# Design review: a minibinder for a Virgibacillus sigma-70 region 4 protein

Target sequence: MGKRCVDIIEPRLERKDIINFLDLIDSQYSPNYKPQIGRMKPYWKLLKKENMDETEYKSFLYIYSHLKDILSERERFILDSIYGVSGEFLNDTQVAKILNISNSRVGQIRRKAERKLGKKLLELYDEVI

Starting binder: HIEEILEMIEDFIEDIIDVVEFFIDKLKKNGSGSGDIIRFAIKIAIQRFQEFEEDLIEELESQ

A model of the two together, with the target as the first chain:
Amino acid sequence: MGKRCVDIIEPRLERKDIINFLDLIDSQYSPNYKPQIGRMKPYWKLLKKENMDETEYKSFLYIYSHLKDILSERERFILDSIYGVSGEFLNDTQVAKILNISNSRVGQIRRKAERKLGKKLLELYDEVI
Amino acid sequence: HIEEILEMIEDFIEDIIDVVEFFIDKLKKNGSGSGDIIRFAIKIAIQRFQEFEEDLIEELESQ
């Protein structure tokens, strides 16, 4: 019984990890989804440099890394930047300046990308959710 | 500038279609519980419309 809590060669995903990912991105495909106006994304407290060693963050990135190939190049750049794939975390405003598009447009594209991820997770793990 | 607005509208329409498709599938699977499912779907659609309204207003103000 183990000391394998960070073993990335054990890619077994449990129901709790999948649902937590869906909850963190505020996906309509989560059984816990509640539509609310103006609330902050659930992941805002998680996606920070100080949490990079936390199990919850590592699980989040693990799932994202296996899904992100379904995204367009622009969608992937936006999510990689916000999720801190490189070790640096950008917000919508910073990404908007890099892409030369509006902050609201970045947010819209981010939400579209996250819908794709949630839909794909539902397709892959329908029996677990 | 108009091209950006059109893209925003297209993405919003896709979002609403995804909401509708998801809840049609739920209705097919649950048959008899449809009233609660429909009410929930309506709440989601309303939230997405308000979100889009905020996005569009911000986009127009940034121009």

The target was an RNA polymerase sigma-70 region 4 domain-containing protein from Virgibacillus sp. SK37, or possibly one domain of it. All structures and outcomes described here came from computation, not experiment.

The site had two kinds of surface. The target's helices presented the positively charged Arg105, Arg111, Lys112, Arg115 and Lys119, while its loop residues Gln28, Tyr29, Tyr33, Pro35 and Ile37 offered hydrogen bonds and nonpolar contact. The 63-residue binder met the basic surface mainly with acidic residues on helix 1. Its helix 2 ran along the loop and on to target Arg111 and Ser104. Each step made replacements in the current lead, the best design up to that point, and was compared with it.

## Step 1: Met8→Phe + Arg48→Lys

Met8→Phe + Arg48→Lys was predicted to be harmful. On helix 1, Phe8 reproduced methionine's contacts with target Arg105 and Gln108. On helix 2, Arg48 had hydrogen-bonded to target Gln28 and Tyr33, whereas lysine reached only Gln28. Losing arginine's broad guanidinium group may have mattered, though neither replacement was tested alone.

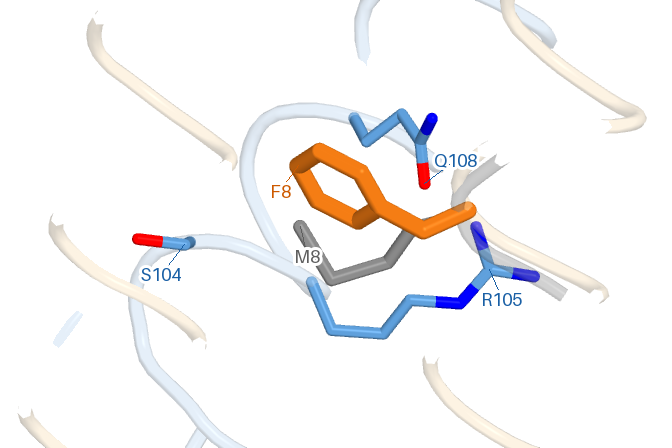
Met8→Phe beside target Ser104, Arg105 and Gln108, with the old side chain gray, the new one orange and target residues blue. Dashes in these pictures mark polar contacts in a single prediction; the text goes by what most predictions agree on, which may be fewer bonds.

## Step 2: Lys43→Glu + Asp55→Leu

Lys43→Glu + Asp55→Leu, both on helix 2, gave weaker predicted binding. Glu43 lost the lysine's faint contact with target Pro35. Leu55 lay against target Ser104, Arg105 and Gln108 but could not keep the aspartate's salt bridge to Arg111. The extra packing apparently did not offset the losses, which included binder Phe40's contact with target Tyr33.

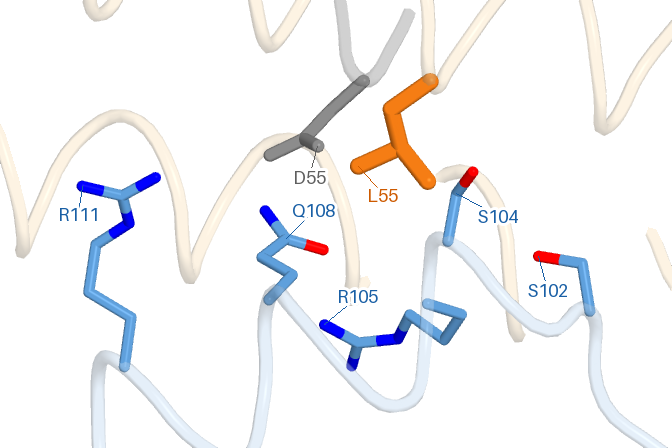
Asp55→Leu with target Ser102, Ser104, Arg105, Gln108 and Arg111.

## Step 3: Glu21→Asp + Lys43→Arg

Glu21→Asp + Lys43→Arg was inferior by the score, although both charges were preserved. The shorter Asp21 on helix 1 no longer grazed target Lys119, while Arg43 settled more fully against Pro35. Binder Phe22 also parted from target Leu122, a possible cost that could not be assigned to either replacement.

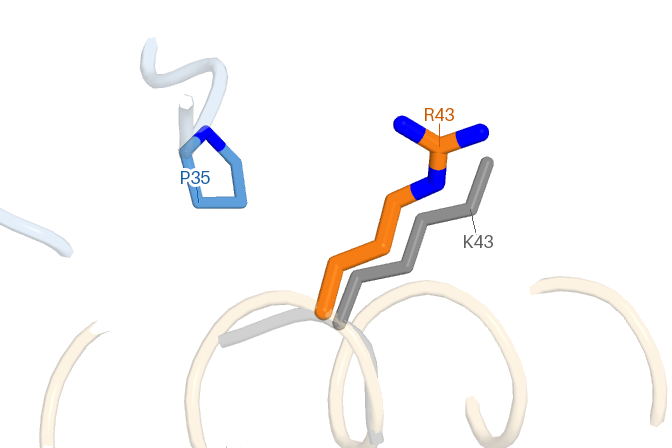
Lys43→Arg beside target Pro35.

## Step 4: Arg48→Val

Arg48→Val was predicted to be severely damaging. Valine's short, nonpolar side chain could not reproduce the hydrogen bonds to target Gln28 and Tyr33 and found no lasting contact of its own. Binder Asp18 also lost its salt bridge to target Arg115. This single replacement suggested that Arg48 helped anchor helix 2 to the loop.

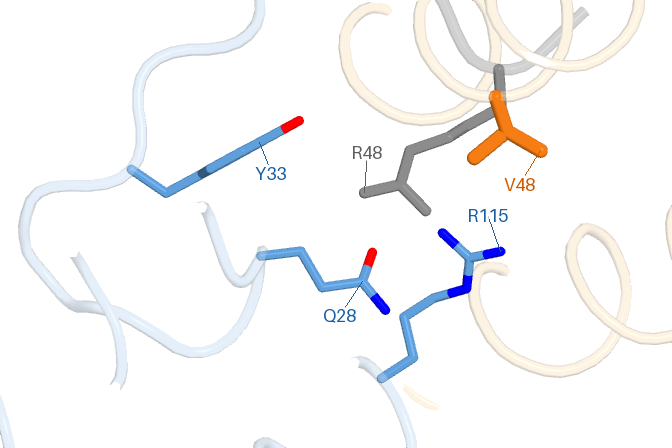
Arg48→Val with target Gln28, Tyr33 and Arg115.

## Step 5: Asp11→Ser

With Asp11→Ser, the design was expected to be a weaker binder. From helix 1, the aspartate had formed salt bridges with target Arg105 and Lys112, but serine only brushed Gln108 and Lys112. A neutral hydroxyl was probably a poor substitute for a carboxylate between positive side chains.

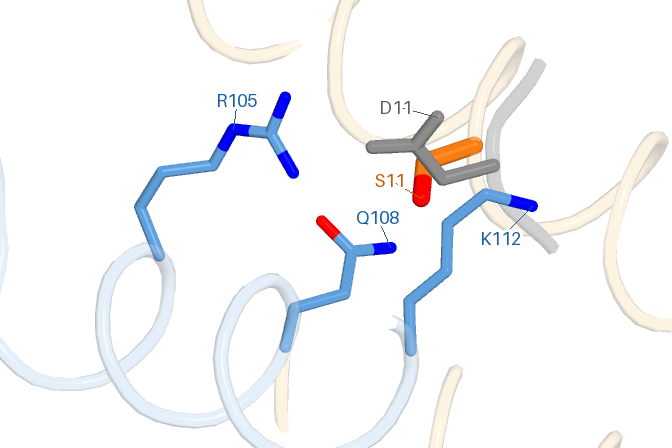
Asp11→Ser with target Arg105, Gln108 and Lys112.

## Step 6: Arg48→Gly

Arg48→Gly made predicted binding much weaker. The position again lost its hydrogen bonds to target Gln28 and Tyr33, and new ones from binder Gln47 to target Tyr33 and the Gln36 backbone did not compensate. Glycine can also destabilize a helix, but the similar result with valine pointed toward the missing polar contacts.

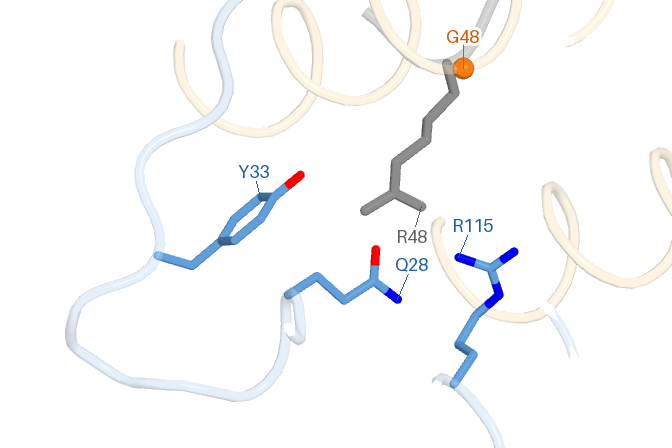
Arg48→Gly with target Gln28, Tyr33 and Arg115.

## Step 7: Arg48→Asn + Glu51→Gln

Arg48→Asn + Glu51→Gln was predicted to be tolerated, leaving the current lead in place. Asn48 only skimmed target Gln28. Gln51, a turn further along helix 2, gave up the salt bridge to target Arg111 but rested against both it and Met40. New contacts included a salt bridge from binder Glu21 to target Lys119. Arg48 was therefore replaceable in this pairing, perhaps because asparagine remained polar or because other contacts compensated.

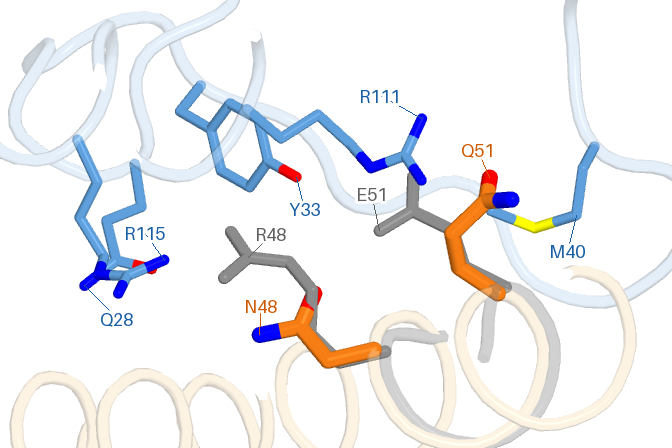
Arg48→Asn + Glu51→Gln with target Gln28, Tyr33, Met40, Arg111 and Arg115.

## Step 8: Ile44→Phe

Ile44→Phe was far inferior by the score. This helix 2 position kept its contacts with target Tyr33 and Pro35 and added Gln28, but binder Arg48 lost its hydrogen bond to Tyr33. The larger ring likely crowded the loop, gaining contact at its neighbor's expense.

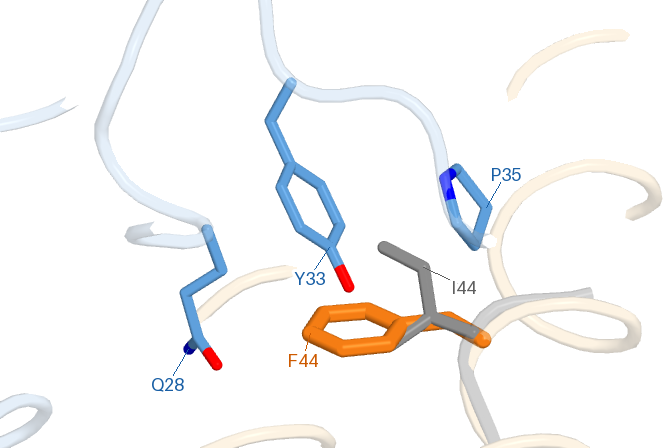
Ile44→Phe with target Gln28, Tyr33 and Pro35.

## Step 9: Glu54→Tyr

Glu54→Tyr left predicted binding about the same and was not retained. A marginal contact with target Ile37 gave way to an equally marginal one with Ser104, as might be expected of a helix 2 position at the rim of the interface.

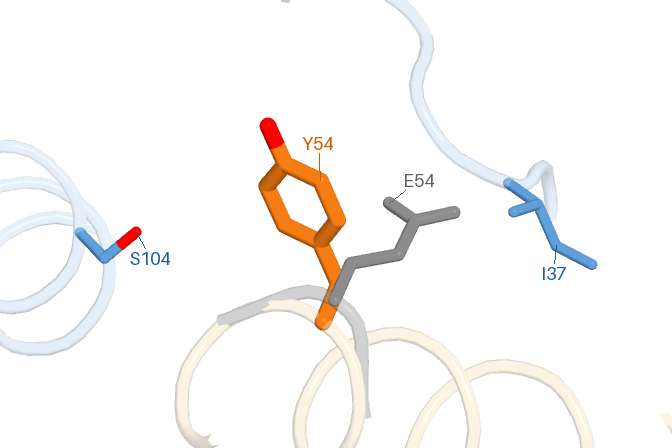
Glu54→Tyr with target Ile37 and Ser104.

## Step 10: Glu7→Lys + Phe40→Tyr

The pair Glu7→Lys + Phe40→Tyr was predicted to be damaging. Reversing the charge on helix 1 removed a salt bridge to target Arg105. On helix 2, Tyr40 stayed against target Pro35 but exchanged packing with Tyr33 for a hydrogen bond to its backbone. The charge reversal was a plausible cause, though the tyrosine may have contributed.

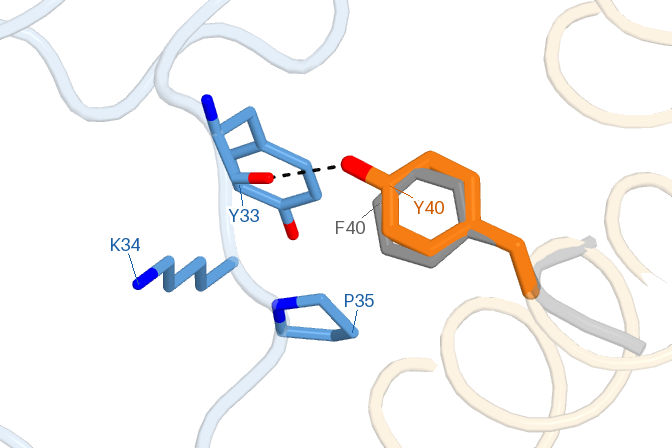
Phe40→Tyr with target Tyr33, Lys34 and Pro35.

## Step 11: Asp55→Glu

Asp55→Glu was expected to give a weaker binder. Glutamate kept the contact with target Ser104 and the salt bridge to Arg111, and also reached Gln108. However, binder Glu51 lost its hold on Arg111, and binder Phe22 left target Leu122. The longer side chain may have disturbed how the acids shared that arginine.

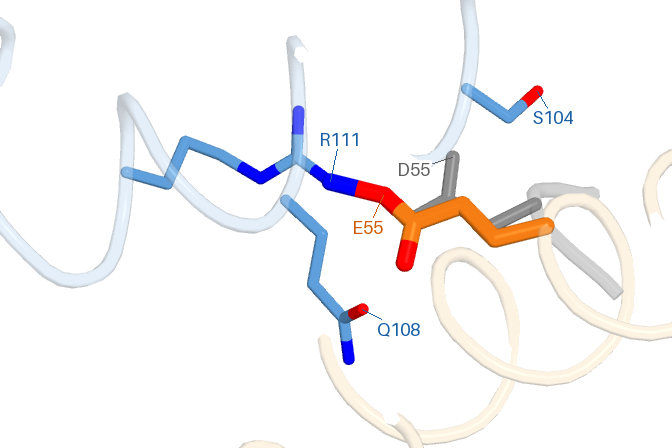
Asp55→Glu with target Ser104, Gln108 and Arg111.

## Step 12: Phe23→Ala

Phe23→Ala was predicted to be advantageous, and this variant replaced the starting design as the current lead. Neither side chain at this helix 1 position made sustained contact with the target. Nearby, binder Glu21 gained a salt bridge to target Lys119, and binder Phe22 met target Gln28. The benefit was presumably indirect, perhaps through a change in how the helix sat.

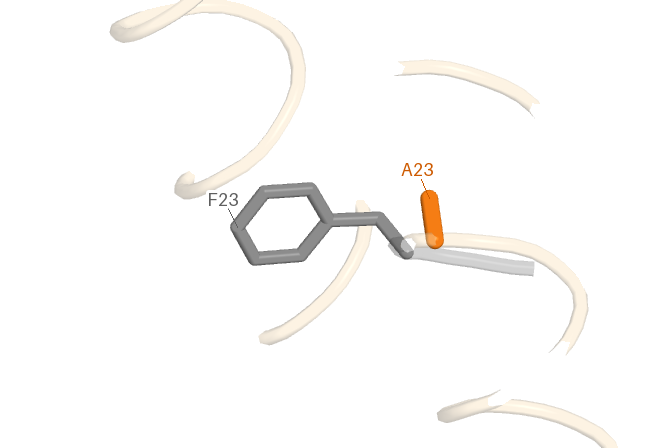
Phe23→Ala, with no target residue near enough to be drawn.

## Step 13: Asp15→Lys

Asp15→Lys was predicted to be very harmful. The aspartate on helix 1 had formed a salt bridge with target Arg115. Lysine still lay against that arginine but brought a positive charge close to target Arg111, which lost its salt bridge to binder Glu51. Repulsion probably contributed, as might the longer side chain's bulk.

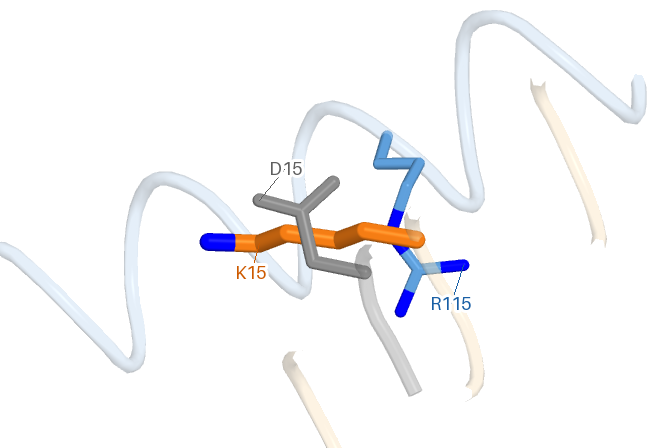
Asp15→Lys beside target Arg115.

## Step 14: Asp15→Ala + Ile44→Thr

Asp15→Ala + Ile44→Thr was superior by the score, and both joined Ala23 in the current lead. Ala15 gave up the salt bridge and barely reached target Arg115, while binder Asp18 now packed against that arginine. Thr44 contacted target Gln28 in place of Tyr33 and Pro35.

Binder Arg48 also no longer sat close to the like charge of target Arg115, although binder Glu51 lost its salt bridge to target Arg111. Smaller side chains may have let the surfaces fit more comfortably, but neither replacement could be credited alone.

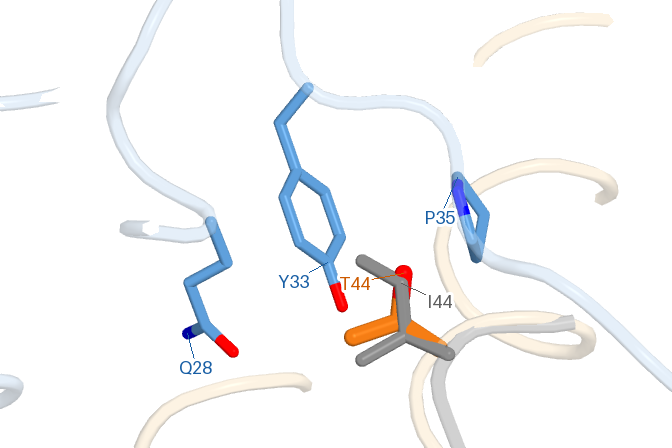
Ile44→Thr with target Gln28, Tyr33 and Pro35.

## Step 15: Glu4→Asp

Glu4→Asp was predicted to be harmless but was not carried forward. Near the start of helix 1, glutamate had only grazed target Ile101, and the shorter aspartate made no persistent contact. There was apparently little to lose here.

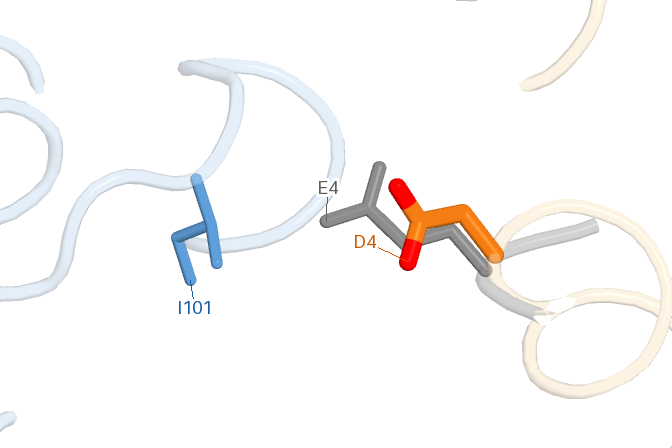
Glu4→Asp near target Ile101.

## Step 16: Ala15→Leu

After Ala15→Leu, predicted binding was far weaker. Leucine made fuller contact with target Arg115, but binder Thr44 and Arg48 both lost their interactions with target Gln28. Because leucine is uncharged, this suggested that bulk at position 15 was enough to unsettle the neighboring interface, a reading that also fit the lysine and alanine results.

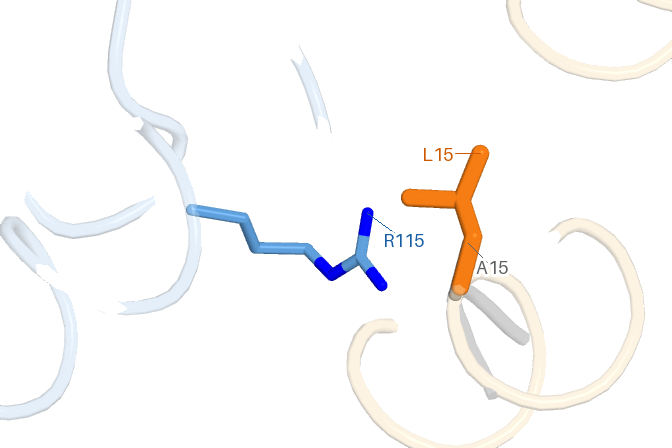
Ala15→Leu beside target Arg115.

## Step 17: Glu54→Phe

Glu54→Phe was roughly level with the current lead by the score and was not kept. The ring rested against target Met40, which glutamate had scarcely reached. As with tyrosine earlier, an aromatic group at this peripheral position brought no evident benefit.

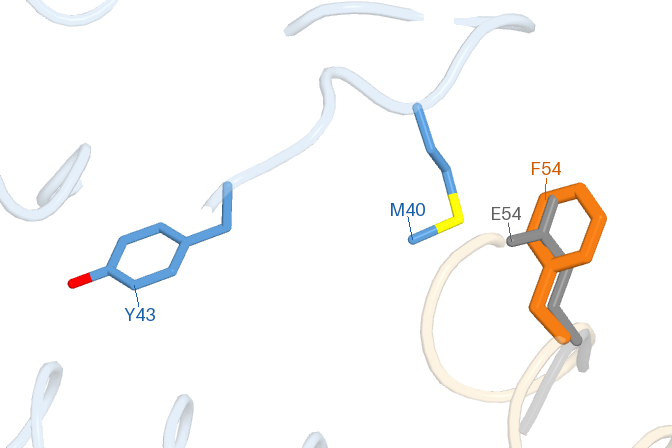
Glu54→Phe with target Met40 and Tyr43.

## Step 18: Asp25→Ser + Lys43→Leu

Asp25→Ser + Lys43→Leu was predicted to be tolerated, and the current lead stood. Position 25 on helix 1 had no stable target contact before or after. Leu43 lay against target Pro35 and Ile37 just as lysine had, suggesting that lysine contributed through its hydrocarbon stem more than its charge.

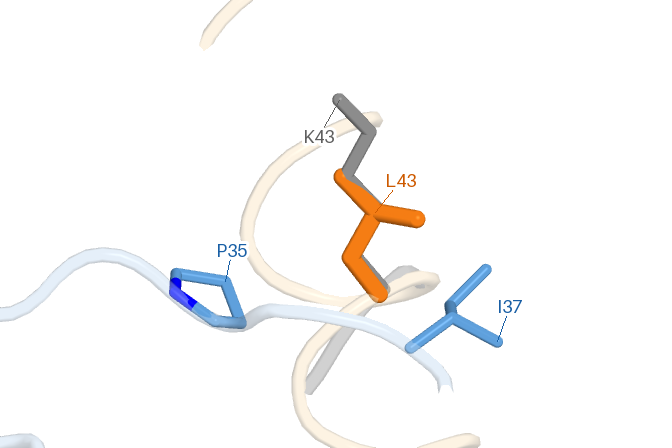
Lys43→Leu with target Pro35 and Ile37.

## Step 19: Phe22→Tyr + Lys29→Arg

With Phe22→Tyr + Lys29→Arg, predicted binding was essentially unchanged, and the pair was not adopted. Both helix 1 replacements preserved the local chemistry. Tyr22 kept an aromatic ring against target Tyr29 and Leu122, and binder Arg29 maintained the salt bridge to target Asp126.

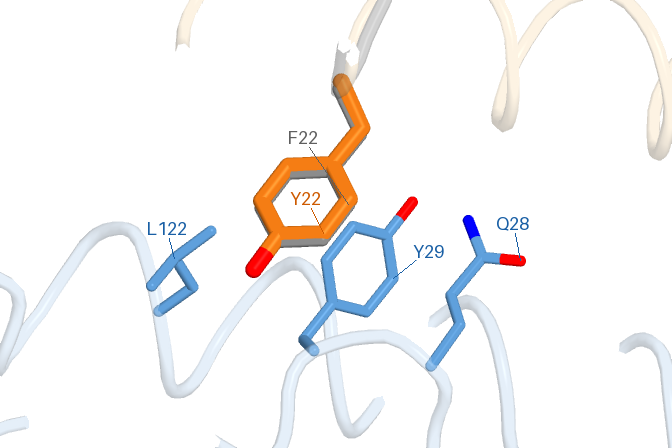
Phe22→Tyr with target Gln28, Tyr29 and Leu122.

## The final design

Final sequence: HIEEILEMIEDFIEAIIDVVEFAIDKLKKNGSGSGDIIRFAIKTAIQRFQEFEEDLIEELESQ

The best design emerged at step 14 and carried Asp15→Ala + Phe23→Ala + Ile44→Thr. It was expected to be a stronger binder than the starting design, and its interface was predicted with confidence. Every retained replacement made a side chain smaller.

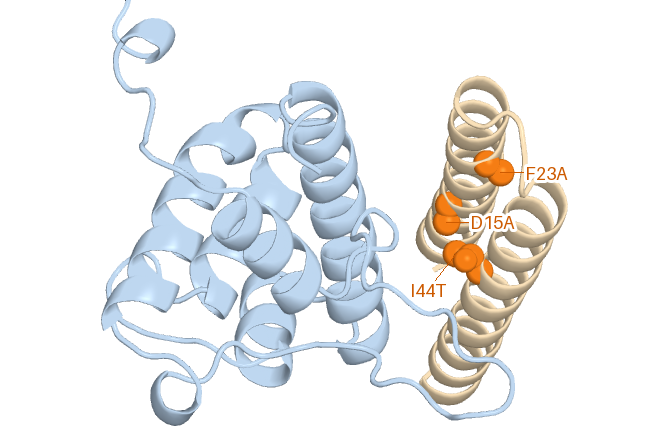
The final complex, with the target pale blue, the binder pale orange and side chains that differ from the start as orange spheres.

## What the predictions favored for this target

The predictions favored an acidic helix face toward the target's basic surface. Binder Glu7, Asp11, Glu14, Asp18 and Glu21 together engaged target Arg74, Arg105, Lys112, Arg115 and Lys119, with the most direct evidence for Asp11. On helix 2, aspartate at position 55 suited target Arg111 better than glutamate did. Not every salt bridge was needed, since the best design had alanine at position 15, introduced together with the small, polar Thr44.

Toward the loop, the preferred design placed aromatic rings at binder positions 22 and 40, the first against target Tyr29 and nearby Leu122, the second against Tyr33 and Pro35. Binder Lys43 and Ile46 covered target Ile37, and leucine also served at position 43. Binder Gln47 and Arg48 supplied hydrogen bonds, and arginine was best kept, as only asparagine paired with Gln51 matched it.

The predictions argued most strongly against lysine or leucine at binder position 15, phenylalanine at 44, and valine or glycine at 48. Replacements at positions 4 and 54 made little difference. Overall, they favored keeping the polar anchors and avoiding extra bulk near target Arg115 and Gln28.